Designing a nanobody against a molybdopterin oxidoreductase

The starting design is a 119-residue nanobody that sits against strands, loops and a short stretch of helix on its target, a molybdopterin oxidoreductase from Chloroflexota. However plausible they look, all structures and binding outcomes here are computed, not measured.

Target sequence: MSEQRHFICITCPVGCAIDALVEGDELLEIKGHACNRGIAFIREELSAPKRMLTTTVRVEKGELPLVPVRSAEALPKEALLKVASLLRRVVLEAPISEHQLVMGDVLHTGVDIITSRAVSRSEN

Starting binder: EVQLVESGGGVVQPGGSLRLSCAASGFSLRGLRLYWYRQAAGIERELIASISSGGSTSYVDSVKGRFTISRDNSENTMYLQMNSLRAEDTGLYYCATLYEDEGLLRQVWGQGTLVTVSS

Predicted structure:
Amino acid sequence: MSEQRHFICITCPVGCAIDALVEGDELLEIKGHACNRGIAFIREELSAPKRMLTTTVRVEKGELPLVPVRSAEALPKEALLKVASLLRRVVLEAPISEHQLVMGDVLHTGVDIITSRAVSRSEN
Amino acid sequence: EVQLVESGGGVVQPGGSLRLSCAASGFSLRGLRLYWYRQAAGIERELIASISSGGSTSYVDSVKGRFTISRDNSENTMYLQMNSLRAEDTGLYYCATLYEDEGLLRQVWGQGTLVTVSS
Repeated sequence: MSEQRHFICITCPVGCAIDALVEGDELLEIKGHACNRGIAFIREELSAPKRMLTTTVRVEKGELPLVPVRSAEALPKEALLKVASLLRRVVLEAPISEHQLVMGDVLHTGVDIITSRAVSRSEN
Repeated sequence: EVQLVESGGGVVQPGGSLRLSCAASGFSLRGLRLYWYRQAAGIERELIASISSGGSTSYVDSVKGRFTISRDNSENTMYLQMNSLRAEDTGLYYCATLYEDEGLLRQVWGQGTLVTVSS
């Protein structure tokens, strides 16, 4: 899916305002007074790798002992192992709703971790 | 031993105000991110506000400008000031956090306090 993104180039004193059409990390079009330095700046900003996180967390008193969780948005790649390590320590108690918040603004990324399914409370 | 207890719910007319409290016992709220959720009939629990250990707040759009989350670490209590209440704010209000217990992060919820907004 393509999207419009706005940049202020900081590579020279002019400070061009650049509008870019982007699909993922691909630069499709640019509009504005962009020089070769500004184009390189945009490509570098777009290449910061991000990944969706999916894993499981422990559940107590549930019909299942684990619940799948995911990041609500892509996380910086360098944060994935840290977030996964943190989530290994998490224990939820059933009942669990689908899309329930597990941890908000994880490691100051602005990204929430949410459940991917419901888990009912065990009758035992 | 470890629990959160909400209070301050009640019946109020549209446009009115309520202040909810969430008192923790058995553990300290200091250093934790704290959350308010609400649950309307037939709907899943939704996060409406959070506050970081440093006091940074976040709200969903439907309550921005009307609700204020705050914390008082010395009283081990979190608050939700609700102003300009509307009928759609009716529901059970829960506080929640993750607390550390022997290397695990355990979710703890309060029992919920009922807010009814009706004329």

Residues are numbered sequentially along each chain, not by an antibody scheme. In the binder's CDR3 loop, L105 and Q107 form backbone hydrogen bonds with target V91, and L105 also with target R89. Binder L98, L104 and L105 supply nonpolar contacts, while binder E100 and R106 form salt bridges with target R89 and E60, respectively. In CDR1, R33 pairs with target D105, and Y35 rests on target L101. The framework touches target S97 and L101.

1. Assume G103E and L105V are introduced into CDR3. Is binding to the target predicted to drop? Prediction: Yes, it drops. In the starting design, binder G103 hydrogen-bonds through its backbone to target R89, and binder L105 lies against target L86, R89 and V90. The variant has no reliable modelled placement. A shorter valine may fill that patch poorly, but the two mutations cannot be separated. The starting design remains the running best.

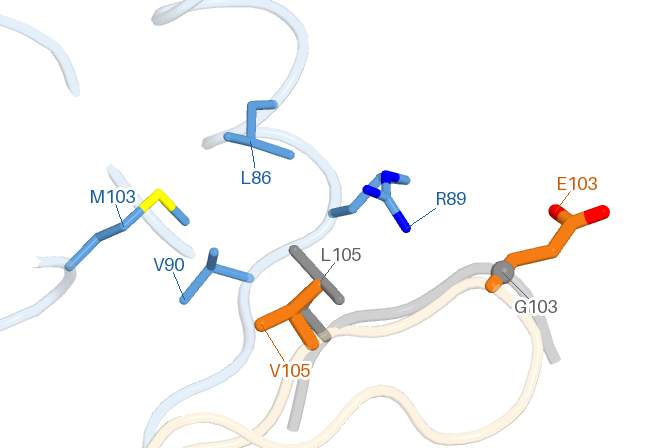
Binder L105V and G103E near target L86, R89, V90 and M103, with old side chains gray, new ones orange and target residues blue. Each close-up shows one of several predicted models, with close polar atoms joined by dashes; the text follows the consensus of the predictions, so the two can differ.

2. Which better describes the variant with Y35E and G103D: a stronger binder than the running best, or a weaker one? Prediction: A stronger binder. Binder Y35 rests on target L101 and bonds to the backbone of target G104, whereas E35 only grazes L101. Binder D103 keeps glycine's backbone bond to target R89, whose positive charge may suit an acid. The framework gains hydrogen bonds to target E98 and P95, while binder R33 loses its salt bridge and Q107 its bond to target Q100. Neither mutation can claim the credit alone, and both carry forward.

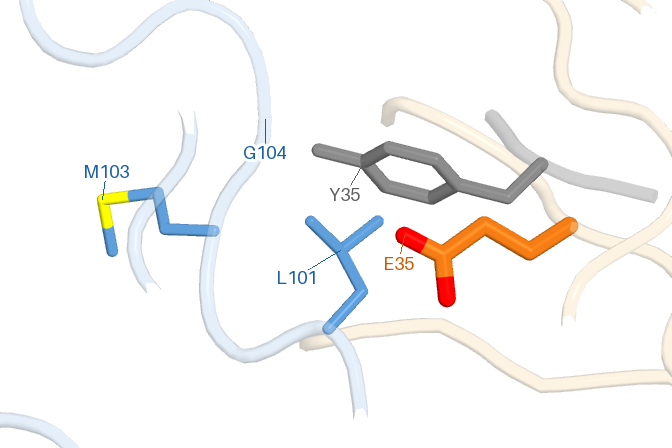
Binder Y35E beside target L101, M103 and G104.

3. What does R106Y do to the binder's affinity for the target? Prediction: It lowers it. This CDR3 arginine forms a salt bridge with target E60, while tyrosine leans on target V91 instead. Binder R45 also loses its hydrogen bond to target P95. The new nonpolar contact apparently cannot repay the lost charge pair, so R106 stays.

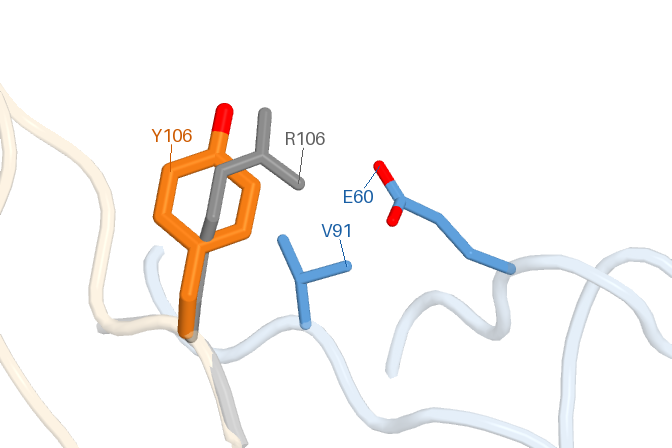
Binder R106Y with target E60 and V91.

4. Can you explain what R33D and G54S do to binding? Prediction: They enhance it. In CDR1, R33 now merely rests against target G104. The shorter aspartate hydrogen-bonds to that residue's backbone and contacts target L101 and M103, suggesting a closer fit to this loop. In CDR2, S54 brushes target D105, where glycine has no steady contact. Binder E44 shifts from target S97 and E98 to P95, S120 and R121, so the gain may have several sources. Both mutations are kept.

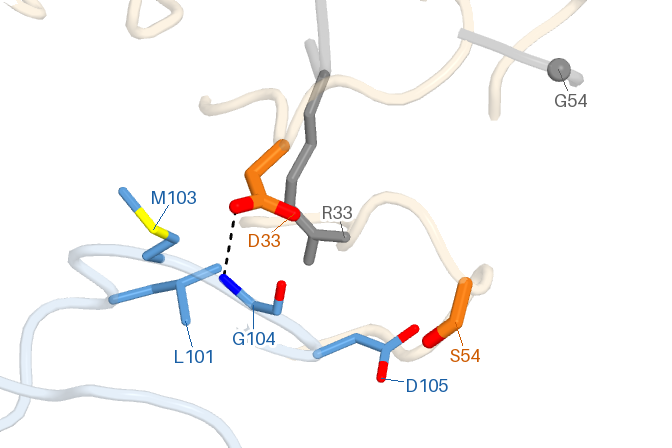
Binder R33D and G54S near target L101, M103, G104 and D105.

5. Suppose L105F is introduced. Is binding expected to fall? Prediction: No, it rises. Binder L105 currently touches target L86 and V90. Phenylalanine keeps those contacts and the backbone bonds to target R89 and V91, and adds packing against target R89 and M103. Binder L98 also gains contact with M103. The larger ring probably fills this mostly nonpolar patch more completely, and F105 joins the running best.

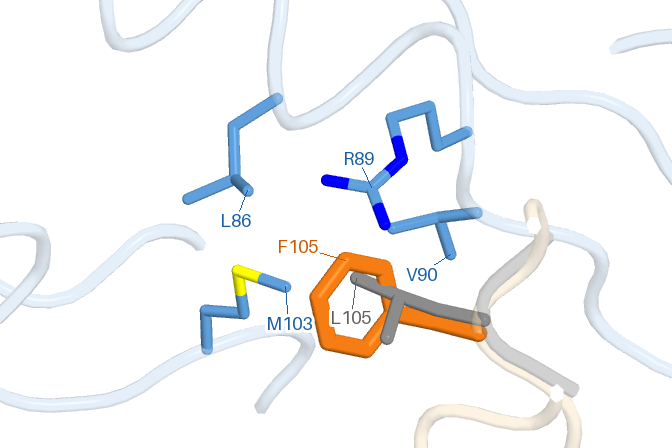
Binder L105F among target L86, R89, V90 and M103.

6. Is the variant with S53I and R106Y a stronger binder than the running best, or a weaker one? Prediction: A much weaker one. Beforehand, S53 in CDR2 lightly touches target G104 and D105, and binder R106 pairs with target E60 while lying on V91. The variant cannot be placed with confidence. Losing the salt bridge would fit trial 3, though the bulkier isoleucine may add its own cost. Neither mutation is kept.

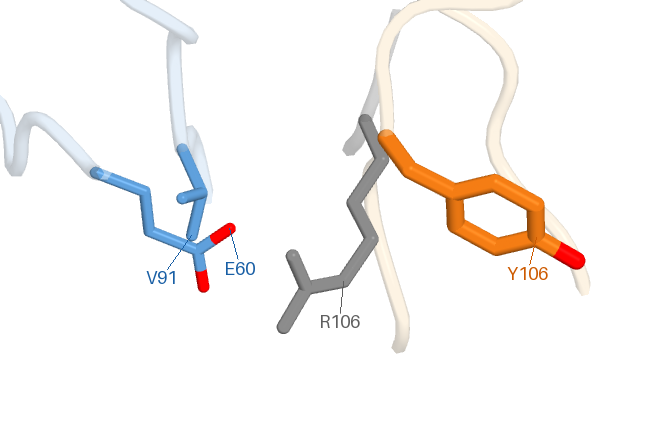
Binder R106Y near target E60 and V91, with the variant laid onto the earlier design's pose.

7. What do D33N and F105E do to affinity? Prediction: They lower it sharply. Binder N33 retains the hydrogen bond to target G104 but loses the packing against target L101 and M103. Binder E105 keeps its backbone bonds and even forms a salt bridge with target R89, yet gives up target L86 and M103. A new charge pair seems a poor trade for nonpolar coverage, although either mutation could drive the loss. Both are discarded.

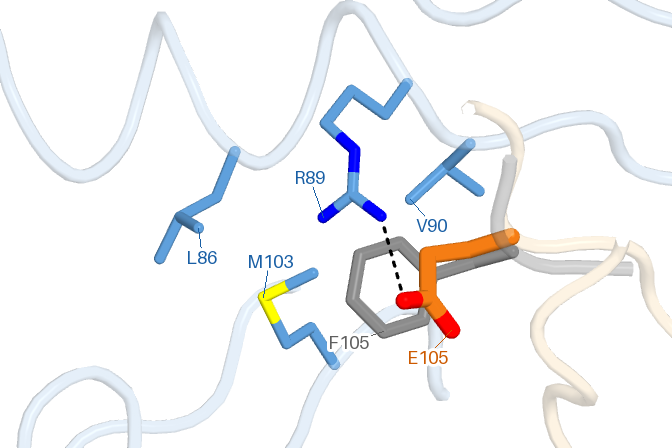
Binder F105E with target L86, R89, V90 and M103.

8. How would you describe the effect of L98I and L104V on binding? Prediction: They impair it greatly. In CDR3, L98 contacts target V90 and M103, whereas isoleucine meets target V102. Binder L104 spans target R89 and V91, but valine reaches only V91. Binder D103 also loses its bond to R89, and D33 its contact with M103. Both replacements remain hydrophobic but branch nearer the backbone, so shape and reach probably matter. The leucines stay.

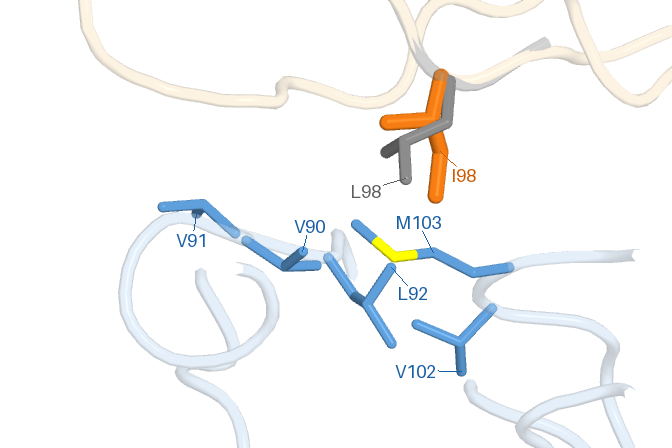
Binder L98I near target V90, V91, L92, V102 and M103.

9. Assume L98Q and Q107L are introduced. Is binding predicted to drop? Prediction: Yes, steeply. Binder Q98 exchanges leucine's packing on target V90 and M103 for a hydrogen bond to the backbone of target V102. Binder Q107 lies on target L92 and bonds to the E93 backbone, while leucine only skims target V91 and E93. Each swap plausibly removes chemistry its site uses, nonpolar surface at one and a polar amide at the other. The running best is unchanged.

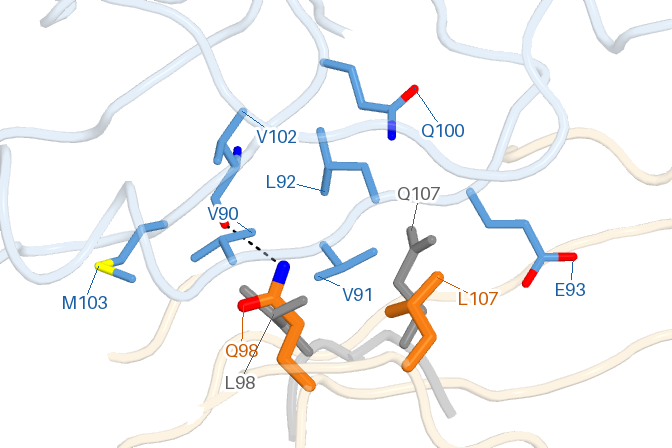
Binder L98Q and Q107L with target V90, V91, L92, E93, V102 and M103.

10. Which better describes the variant with L98Y and D103G: stronger than the running best, or weaker? Prediction: Far weaker. Binder Y98 leaves target V90 and M103 for L92 and V102, and hydrogen-bonds to the target's L101 backbone. Binder G103 keeps the backbone bond to target R89 but carries no charge. Binder F105 also loses target L86, and D33 loses target M103. The tyrosine may disturb nearby packing, and the missing acid may matter too. Neither mutation carries forward.

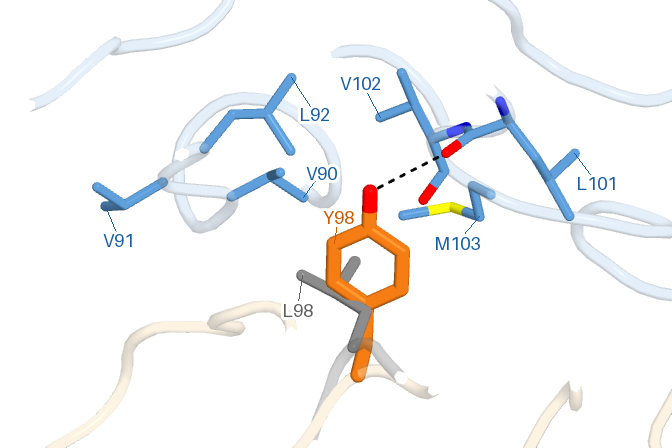
Binder L98Y among target V90, V91, L92, L101, V102 and M103.

11. What does R106L do to the binder's affinity? Prediction: It lowers it greatly. Binder R106 both pairs with target E60 and lies against target V91, and leucine could at most supply the nonpolar contact. No dependable pose shows what it actually does. Together with trial 3, this suggests that the positive charge matters, and arginine is retained.

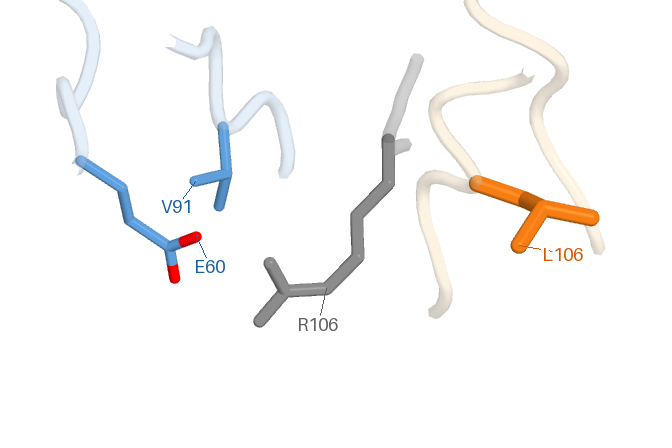
Binder R106L near target E60 and V91, with the variant superimposed on the earlier design's pose.

12. Can you explain what S52T and Y99R do to binding? Prediction: They enhance it. In CDR2, S52 only grazes target L101 and G104, while threonine settles against G104, perhaps through its extra methyl group. In CDR3, neither Y99 nor R99 has a steady target contact, so contacts cannot explain any contribution there. Binder Y37 gains packing against target Q100, and D33 loses target M103. Both mutations are adopted, with their separate effects unknown.

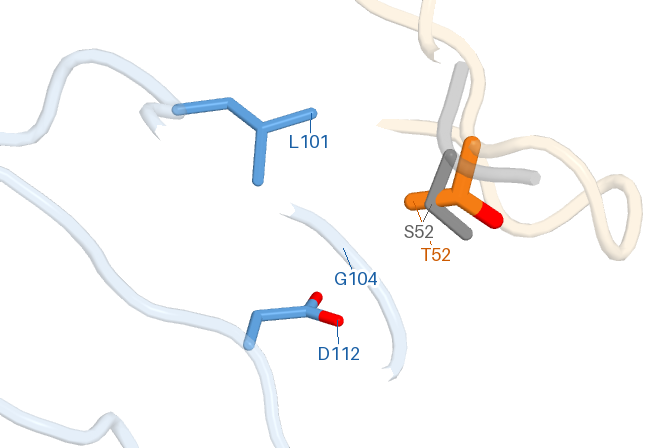
Binder S52T beside target L101, G104 and D112.

13. Suppose T52Q is introduced. Is binding expected to weaken? Prediction: Yes, by a large margin. Glutamine gives up threonine's contact with target G104 and scarcely reaches target D105. Binder D33 loses its hold on target L101 and G104, and Y37 its hydrogen bond to target Q100. New contacts from binder R45, L47 and Q107 do not compensate. The longer side chain may unsettle the fit against this loop, so T52 stays.

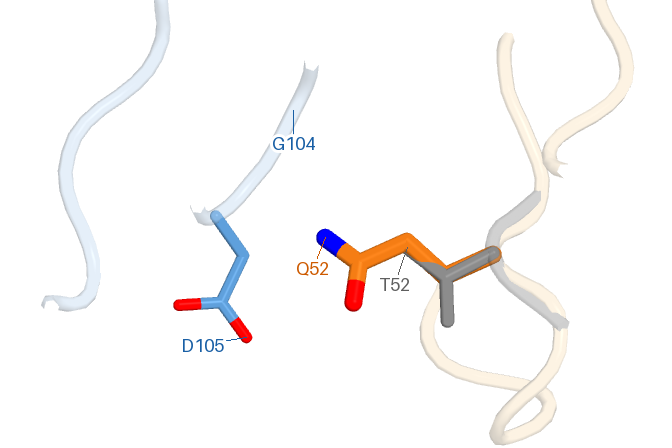
Binder T52Q near target G104 and D105, with the old binder laid onto the new pose.

14. Do L98S and F105P make a stronger binder than the running best, or a weaker one? Prediction: A far weaker one. Binder L98 and F105 together cover target V90 and M103, and F105 bonds to the target backbone at R89 and V91. The variant's placement is uncertain, but chemistry suggests a reason: serine offers little nonpolar surface, and proline lacks both the aromatic ring and a backbone NH to donate. Both are set aside.

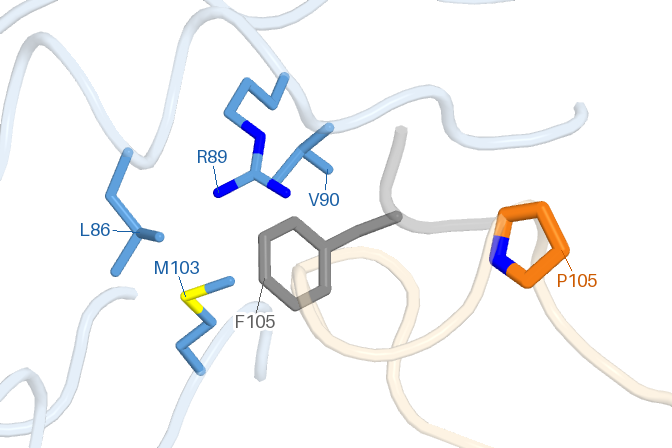
Binder F105P near target L86, R89, V90 and M103, with the variant overlaid on the earlier design's pose.

15. What do R99Y and F105L, both returns to starting residues, do to affinity? Prediction: They lower it. Binder position 99 has no steady target contact either way. Binder L105 preserves the backbone bonds and touches target L86 and V90, but lacks phenylalanine's packing on target R89 and M103. Binder L47 also loses its bond to target S97. This agrees with trial 5, though a role for position 99 cannot be excluded. R99 and F105 remain.

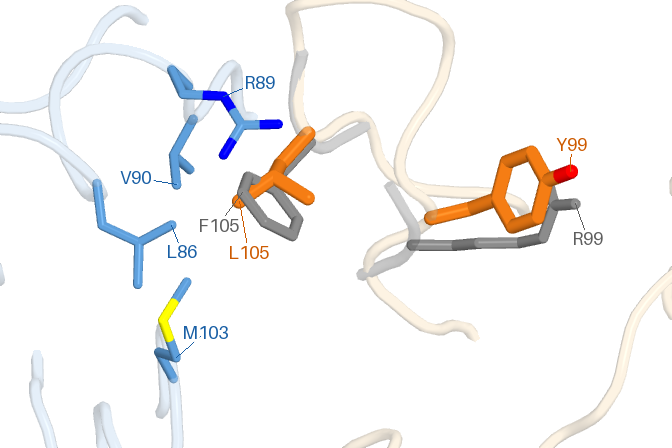
Binder F105L and R99Y, shown with target L86, R89, V90 and M103.

16. How would you describe what E100R does to binding? Prediction: It impairs it severely. In CDR3, E100 forms a salt bridge with target R89. Arginine instead puts a positive charge beside that positive residue, and binder D103 loses its backbone bond to R89 as well. Turning attraction into repulsion is the likely cause, and E100 is kept.

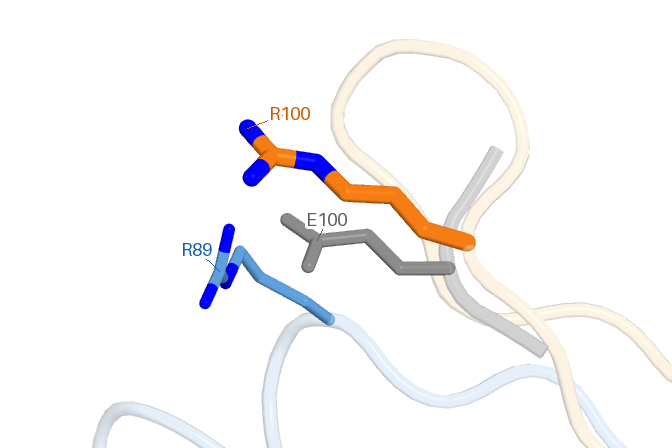
Binder E100R with target R89.

17. Assume L104I and F105R are introduced. Is binding predicted to drop? Prediction: Yes, greatly. Binder I104 keeps leucine's contact with target V91 but loses R89. Binder R105 holds the backbone bonds and touches target V90 and M103, yet no longer packs against L86 or R89. Binder L98 also loses target M103. A positive charge probably suits this nonpolar patch beside R89 poorly, though the isoleucine may share the blame. Neither mutation is kept.

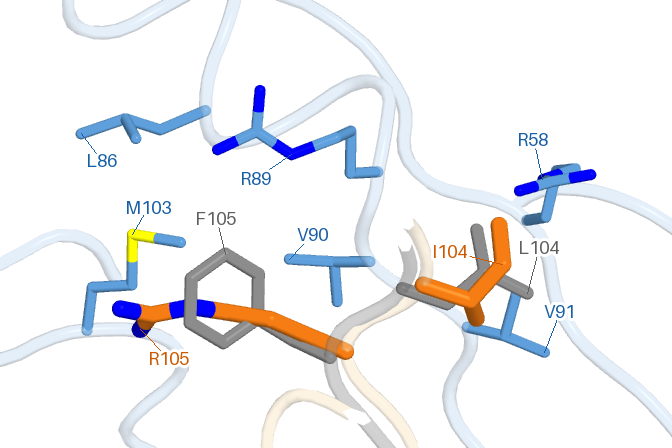
Binder F105R and L104I among target R58, L86, R89, V90, V91 and M103.

The best design overall comes from trial 12 and carries R33D, Y35E, S52T, G54S, Y99R, G103D and L105F. It is predicted to bind far better than the start, and its interface is modelled with confidence.

Final binder: EVQLVESGGGVVQPGGSLRLSCAASGFSLRGLDLEWYRQAAGIERELIASITSSGSTSYVDSVKGRFTISRDNSENTMYLQMNSLRAEDTGLYYCATLREDEDLFRQVWGQGTLVTVSS

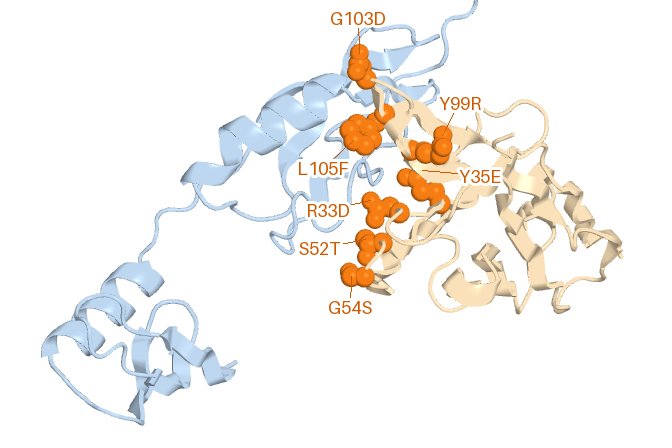
The whole final complex, with the target pale blue, the binder pale orange and side chains that differ from the start as orange spheres.

So what does this target want from a binder? The predictions favor a CDR3 that bonds to the backbone of target R89 and V91 while covering target L86, V90 and M103. Phenylalanine at binder position 105 has direct support, as do the flanking charges: binder E100 opposite target R89, and binder R106 opposite target E60. Leucines at binder positions 98 and 104, aspartate at 103 and glutamine at 107 also appear favored, though that evidence comes from paired mutations.

Against the target loop from L101 to G104, the predictions favor compact polar side chains such as binder D33 and T52. The binder's framework residues Y37, E44, R45 and L47 extend the modelled interface but go untested. The changes to avoid, on these predictions, are reversing the charge at binder position 100, removing it at 106 and placing a long side chain at 52, and probably also putting a charge or proline at 105 or reshaping the leucines at 98 and 104. A new hydrogen bond or salt bridge is no assurance of better predicted binding when nonpolar packing is lost along the way.